Target, a type II toxin-antitoxin RelE/ParE family toxin from Cytophagales: MGEGKLYKIVIARPATIRYQEHVLSYLYDNFTFERASRIDENIIKTASTLSSKPARGRREKYLLGAEEDFRFILHKETRYFEIKIIYYIKEKESTVYVTDFFPTRMDPQRIIDNQ

Starting binder, a 123-residue nanobody: EVQLVESGGGVVQPGGSLRLSCAASGFTDSKYIMYWYRQAAGIERELIASIGTGGSTDYVDSVKGRFTISRDNSENTMYLQMNSLRAEDTGLYYCASSRLELYDDGPILVIYWGQGTLVTVSS

Computed backbone of the complex, before any changes:
């Protein structure tokens, strides 16, 4: 049965850079250390759910036509802070490659530029 | 090297209680997130509860108020206290953990899984 298949999750370099330069910097600029740490962990919790049923993510419209079939899920922390976790699935490898942690309030052209 | 071992599953009547344990070994510190998933027959695994390194907890709506996740970092053990059990809680319960592992070509979010413990709620 293919149901219940589990996937490894690889954080690609562009996603790591986006996370450090935009997500983490925003958190520590706008929240206490303790709150920022908790939000950081909450985003990682959401990314970790991609180990199961990763095809549930919506197609990323700004990356239609790319070589990979890019999808996203959302992490909503507050009504004003939301992250697209953008990824693609390599089925032969049973692996999800996370390519962006994109704050949805940023210019979506940056999604295209990051890939 | 990392192993997760669940225990505490069994048969219980509706309205009853059960406490699951997950013993983690092979970690060098407590910097990992822990999760309980469950799998009913014919359904893919679903996340039901999680607990962070600092003790922050989250639950899905179907178990809120009935289940309590906790962890003992000194023993590397996580617990799930399940109260007011219902027939729909029947299934295999898996513990899982996640941590970022640093490799030469970048971080990988590694997910470790236990083998599962069976919970049956029946009258």
């Amino acid at each position: 049965m293919g149901e219940g298949k589990l996937y490894k999750i690889v954080i690609a370099r562009p996603a790591t850079i986006r996370y450090q330069e935009h997500v983490l910097s925003y958190l520590y600029d706008n929240f206490t250390f303790e709150r920022a740490s908790r939000i950081d962990e909450n985003i990682i919790k959401t990314a970790s759910t991609l180990s199961s049923k990763p095809a549930r993510g919506r197609r990323e419209k700004y990356l239609l036509g790319a070589e990979e079939d890019f999808r996203f899920i959302l992490h909503k922390e507050t009504r004003y802070f939301e992250i697209k976790i953008i990824y693609y699935i390599k089925e032969k490898e049973s692996t999800v490659y996370v390519t962006d942690f994109f704050p949805t309030r940023m210019d979506p052209q940056r999604i295209i530029d990051n890939q | 090297e990392v192993q997760l071992v669940e225990s505490g599953g069994g048969v219980v009547q509706p309205g009853g209680s059960l406490r699951l344990s997950c013993a983690a070994s092979g970690f060098t510190d407590s910097k990992y997130i822990m999760y309980w998933y469950r799998q009913a027959a014919g359904i893919e695994r679903e996340l039901i509860a999680s607990i962070g390194t600092g003790g922050s907890t989250d639950y899905v709506d179907s178990v809120k108020g009935r289940f309590t996740i906790s962890r003992d970092n000194s023993e590397n053990t996580m617990y799930l206290q399940m109260n007011s059990l219902r027939a729909e809680d029947t299934g295999l319960y898996y513990c899982a953990s996640s941590r970022l592992e640093l490799y030469d070509d970048g971080p990988i979010l590694v997910i470790y899984w236990g083998q599962g413990t069976l919970v049956t709620v029946s009258s």

The site combined a target helix, bearing Arg38, Glu41, Ile44, Lys45, Ala47 and Ser48, with a strand running from Ile9 to Ile11. The binder's CDR1 and CDR2 loops lay against the helix, its CDR3 paired with the strand and reached the helix too, and its framework touched the target around Leu6. Residues are numbered sequentially along each chain, not by an antibody scheme. All structures and binding effects described here were computed, not measured.

The first design carried Ser50Gln + Ile108Leu and was predicted to perform far worse against the target than the starting binder, the initial running best. Ser50 in CDR2 had rested against target Lys45, and Ile108 in CDR3 against target Val10. The variant could not be placed reliably on the target, so its contacts were unknown and neither swap could be blamed alone.

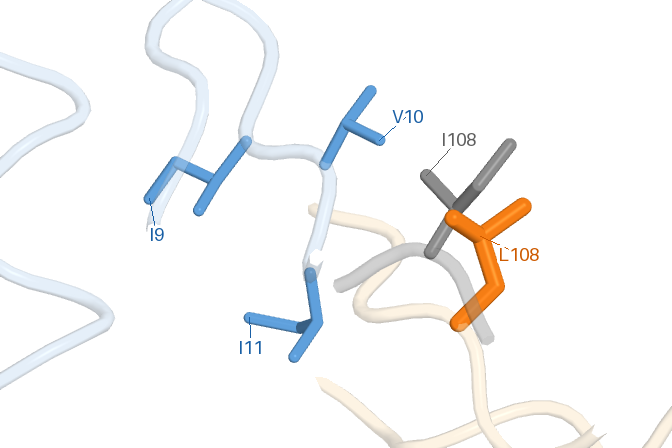
Ile108Leu, laid onto the earlier design's pose beside target Ile9, Val10 and Ile11, with the old side chain gray, the new one orange and target residues blue. Throughout, dashed lines are the polar contacts of just the one model drawn; some don't hold up in repeat predictions, and the text doesn't count them.

Against the running best, Ser98Asn likely lost on binding by a wide margin. Ser98 in CDR3 had hydrogen-bonded to target Ser48. No dependable pose emerged for the variant, but asparagine holds its polar atoms farther from the backbone and may have been too long for that spacing.

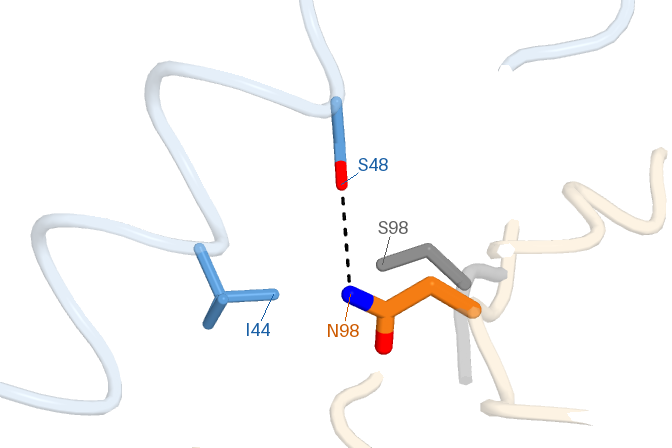
Ser98Asn with target Ile44 and Ser48.

The computed outcome of Ile111Thr was a less stable complex. Ile111 in CDR3 had packed against target Ser48. Threonine keeps the branched shape but is smaller and more polar, so lost nonpolar packing was a plausible cause, although the new arrangement was uncertain.

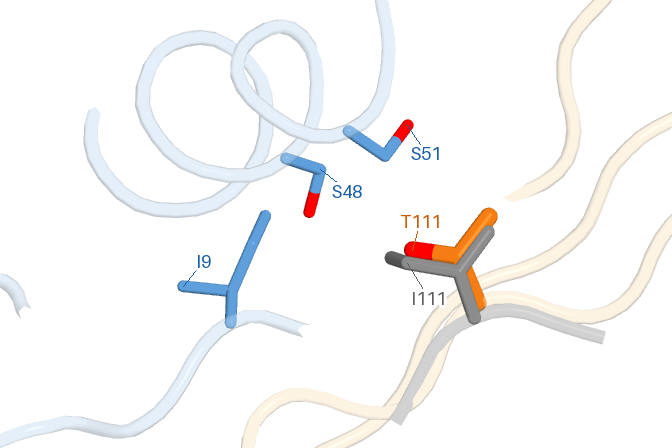
Ile111Thr with target Ile9, Ser48 and Ser51.

Per the model, Ser56Met + Ser98Thr probably lowered affinity sharply. Ser56 in CDR2 had touched target Arg38 and made a backbone hydrogen bond to target Lys45, while binder Ser98 had bonded to target Ser48. Both swaps added bulk near the helix, and without a trustworthy pose either could have been responsible.

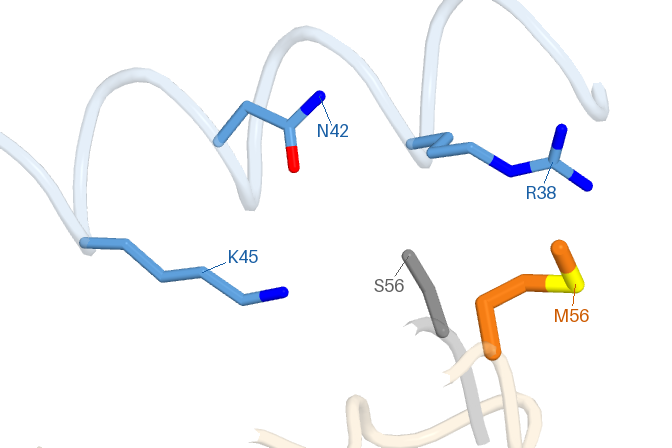
Ser56Met with target Arg38, Asn42 and Lys45.

If tested, Ile33Arg was expected to come out far behind the running best. Ile33 in CDR1 had nestled against target Glu41, Ile44 and Lys45. The arginine's contacts were unresolved, but this patch probably suited a nonpolar partner, since even glutamate and lysine offer hydrocarbon stems to pack against.

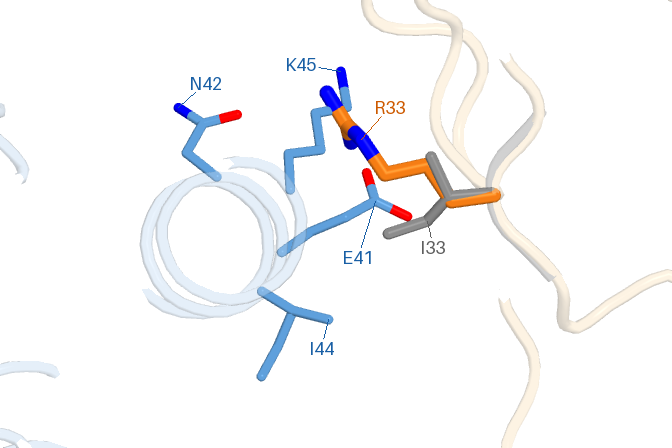
Ile33Arg, laid onto the earlier design's pose, with target Glu41, Ile44 and Lys45.

Carrying Tyr35Thr + Ile111Phe, the binder formed a much weaker predicted interaction than the running best did. Tyr35 in CDR1 had hydrogen-bonded to target Ser48, which binder Ile111 also touched. One swap removed a ring and the other added one, so a gap or crowding was possible, but no reliable structure distinguished them.

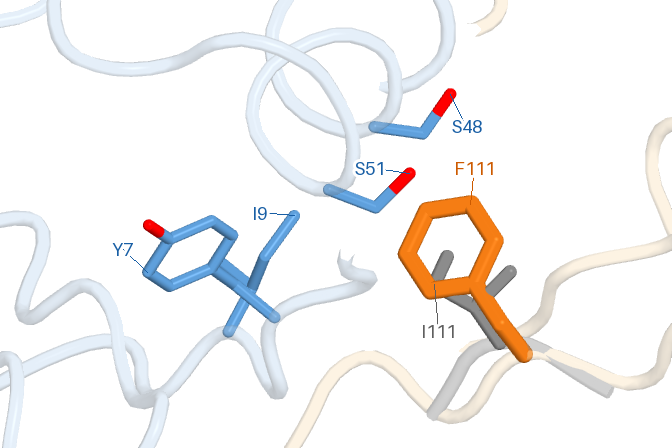
Ile111Phe with target Tyr7, Ile9, Ser48 and Ser51.

The Tyr35Asn + Ser50Gln variant was predicted to perform far worse than the running best. It replaced the binder tyrosine bonded to target Ser48 and the serine beside target Lys45, and its placement was uncertain. Ser50Gln had now appeared in two poor designs, though never alone.

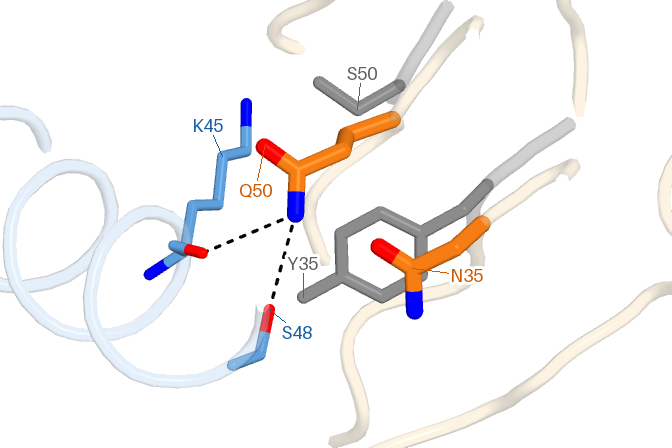
Tyr35Asn + Ser50Gln with target Lys45 and Ser48.

Against the running best, Asp58Gln likely lost heavily on binding. Asp58 in CDR2 had formed a salt bridge with target Lys45. The variant gave no convincing pose, but neutral glutamine cannot supply that charge pairing, which suggested that the bridge mattered.

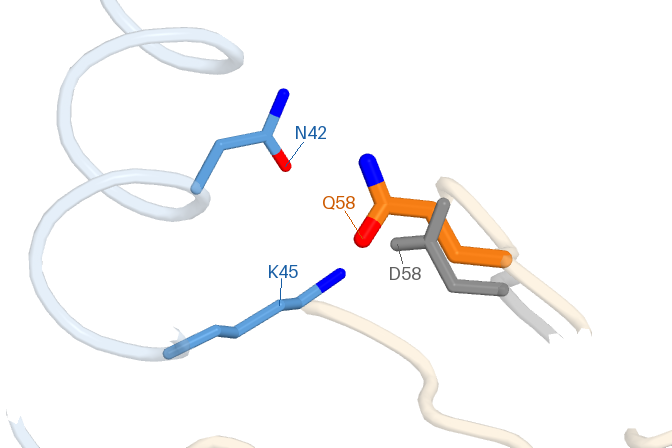
Asp58Gln with target Asn42 and Lys45.

Leu109Val destabilized the modelled complex. Leu109 in CDR3 had linked both parts of the site, making a backbone hydrogen bond with target Ile9 while its side chain met target Ile9, Ile44, Ala47 and Ser48. Valine could not be positioned with confidence, but with one carbon fewer it may have underfilled this space.

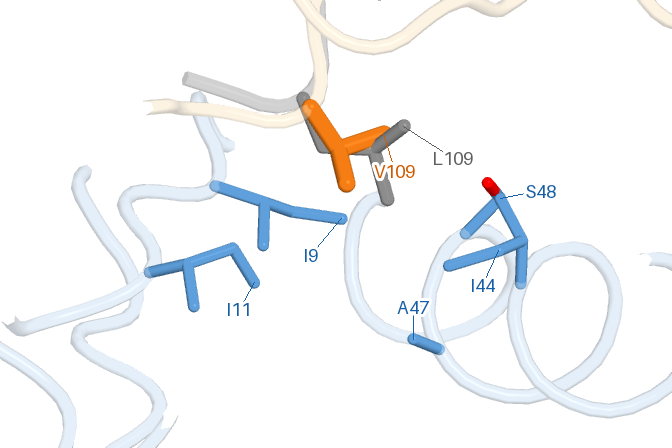
Leu109Val with target Ile9, Ile11, Ile44, Ala47 and Ser48.

Per the model, Leu109Ile probably boosted affinity. Isoleucine kept the backbone bond and the packing on target Ile9, Ala47 and Ser48, but touched target Ile11 in place of Ile44. As leucine and isoleucine are the same size, the benefit plausibly came from branching that fitted the strand better.

Elsewhere, binder Gln39 gained a hydrogen bond to the backbone of target Gly2, and binder Ile111 reached target Ser51. Binder Ile33 lost contact with target Ile44, and binder Tyr35 lost its bond to target Ser48. This design became the running best.

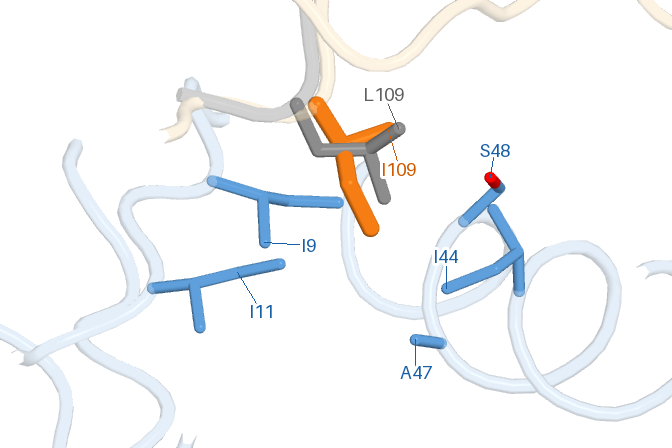
Leu109Ile with target Ile9, Ile11, Ile44, Ala47 and Ser48.

In a test, Tyr35Phe + Ile108Tyr was expected to come out ahead of the new running best. Binder Tyr35 had been leaning on target Lys45, whereas Phe35 covered both Lys45 and Ser48. With its bond to Ser48 already gone, the hydroxyl may have been dispensable. Binder Ile108 had touched target Lys8 and Val10, and Tyr108 kept only Val10.

Binder Ile33 also regained target Ile44 and binder Glu44 met target Gly4, while binder Ser50 lost a hydrogen bond to target Lys45. The credit could not be divided, and both swaps were carried forward.

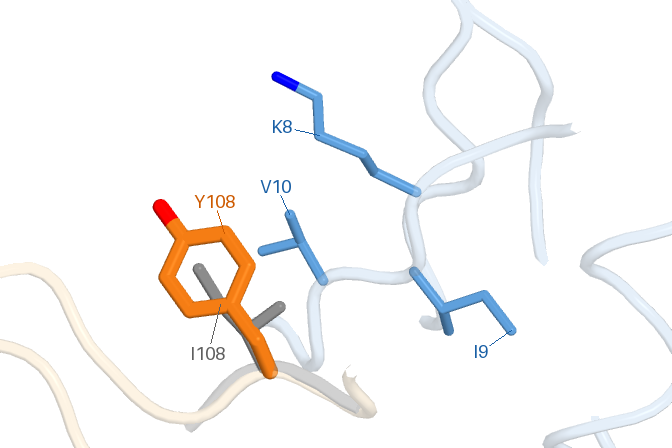
Ile108Tyr with target Lys8, Ile9 and Val10.

Carrying Pro107Gly, the binder formed a stronger predicted interaction than the running best did. Pro107 in CDR3 had packed against target Ile11 and shared a backbone hydrogen bond with it. Glycine kept only the bond, while binder Leu100 gained contact with target Ile44. A freer backbone may have let the loop settle more closely, and the swap joined the running best.

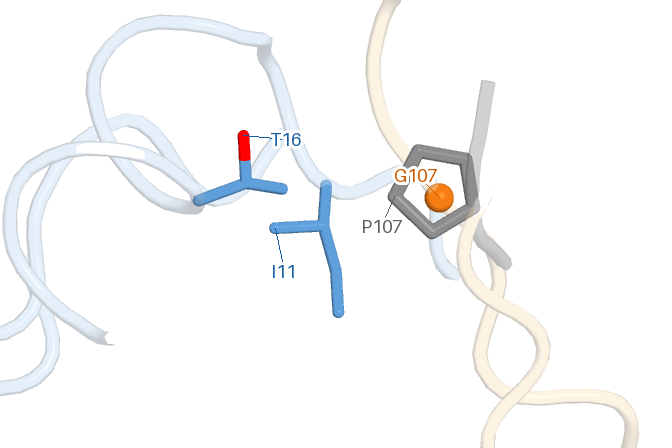
Pro107Gly with target Ile11 and Thr16.

On this background, the Ile33Arg variant was predicted to perform far worse than the running best. Binder Ile33 had again been seated on target Glu41, Ile44 and Lys45, and again arginine yielded no credible pose. The repeat supported the inference that a long, charged side chain did not suit this patch.

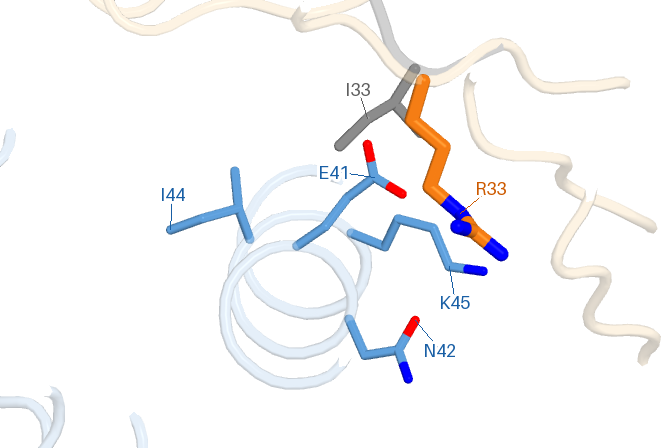
Ile33Arg, laid onto the earlier design's pose, beside target Glu41, Ile44 and Lys45.

Against the running best, Ile33Asp + Gly54Glu likely lost badly on binding. Of the isoleucine's packing, Asp33 kept only that on target Lys45. Gly54 in CDR2 had just grazed target Glu41, whereas Glu54 hydrogen-bonded to target Ser37 and made a backbone bond to target Arg38. Both new carboxylates, however, lay close to the negative Glu41. Binder Thr53 also lost a hydrogen bond to that residue, and binder Glu44 left target Gly4. Repulsion and lost packing probably outweighed the new bonds.

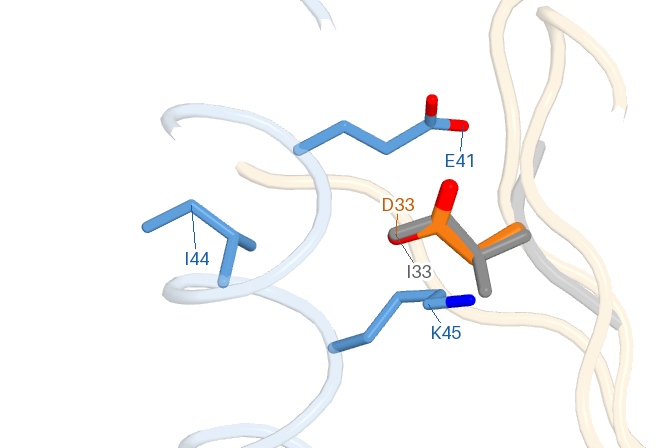
Ile33Asp with target Glu41, Ile44 and Lys45.

Asp58Gln, applied to the current running best, destabilized the computed complex. The binder's salt bridge to target Lys45 gave way to a glancing contact. The penalty was milder than before, but it again suggested that a neutral amide could not stand in for the aspartate.

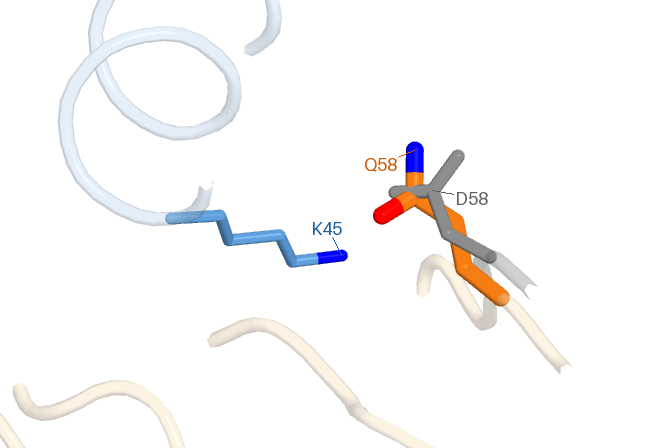
Asp58Gln with target Lys45.

Per the model, Ser50Arg + Thr53Ala probably lowered affinity greatly. Binder Ser50 had only brushed target Lys45, while Thr53 in CDR2 had held target Glu41 through packing and through backbone and side-chain hydrogen bonds. With no reliable pose, a bulky positive group beside the lysine and the loss of the threonine hydroxyl both remained possible causes.

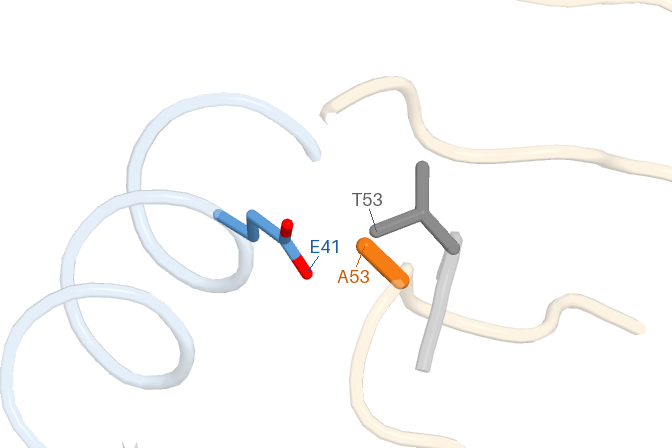
Thr53Ala with target Glu41.

If tested, Gly52Ser + Ile109Leu was expected to fall far behind the running best. Gly52 in CDR2 had scarcely reached target Glu41 and Lys45, and serine now packed against Glu41 and hydrogen-bonded to it. Binder Leu109 traded target Ile11 back for Ile44. Binder Glu44, Ser50 and Asp104 gained contacts with target Glu3, Lys45 and Arg13, respectively. Undoing Leu109Ile may have contributed, but the contacts did not explain so large a loss.

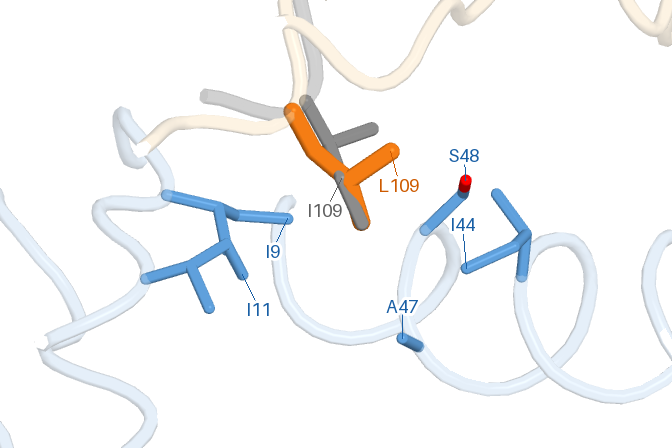
Ile109Leu with target Ile9, Ile11, Ile44, Ala47 and Ser48.

Carrying Asp105Tyr + Gly107Tyr, the binder formed a far weaker predicted interaction than the running best did. Position 105 in CDR3 made only faint contact with target Arg13, before and after. Tyr107 kept the backbone bond with target Ile11 and added packing on target Ile11 and Thr16. Binder Gln39 bonded to the backbone of target Glu3, and binder Ser50 met target Lys45. These gains left the result unexplained, though losing glycine's flexibility or a negative charge near Arg13 could have mattered.

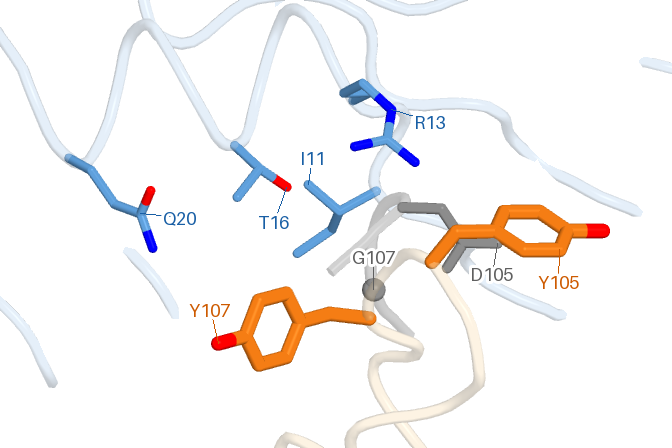
Asp105Tyr + Gly107Tyr with target Ile11, Arg13, Thr16 and Gln20.

The best design overall carried Tyr35Phe + Pro107Gly + Ile108Tyr + Leu109Ile. Its interface was modelled with confidence, and it was predicted to bind far better than the starting binder.

Its sequence: EVQLVESGGGVVQPGGSLRLSCAASGFTDSKYIMFWYRQAAGIERELIASIGTGGSTDYVDSVKGRFTISRDNSENTMYLQMNSLRAEDTGLYYCASSRLELYDDGGYIVIYWGQGTLVTVSS

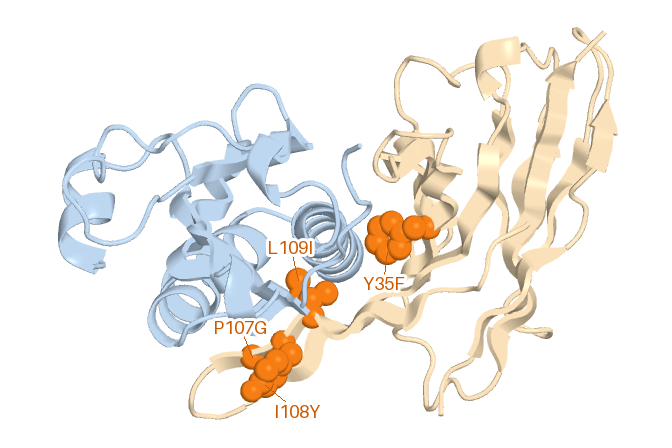
The whole final complex, with the target pale blue, the binder pale orange and the side chains that differ from the start as orange spheres.

Along the target strand, the predictions favored a CDR3 that paired through its backbone at binder positions 107 and 109. Glycine was preferred to proline at 107. At 109, between strand and helix, isoleucine was preferred to leucine, and leucine to the smaller valine. The aromatic binder residues Phe35, over target Lys45 and Ser48, and Tyr108, over target Val10, were favored as a pair.

Along the target helix, the predictions favored a nonpolar isoleucine at binder position 33 and a negative aspartate at 58, facing target Lys45. Beside target Ser48, they favored a small, hydrogen-bonding serine at binder position 98 and a nonpolar isoleucine at 111. Keeping binder Thr53 bonded to target Glu41, and binder positions 50, 52, 54 and 56 small, also looked prudent, though that evidence came only from paired swaps. The changes to avoid were a charge at binder position 33, new acids near target Glu41 and loss of the salt bridge. Extra contacts alone were no assurance of better predicted binding.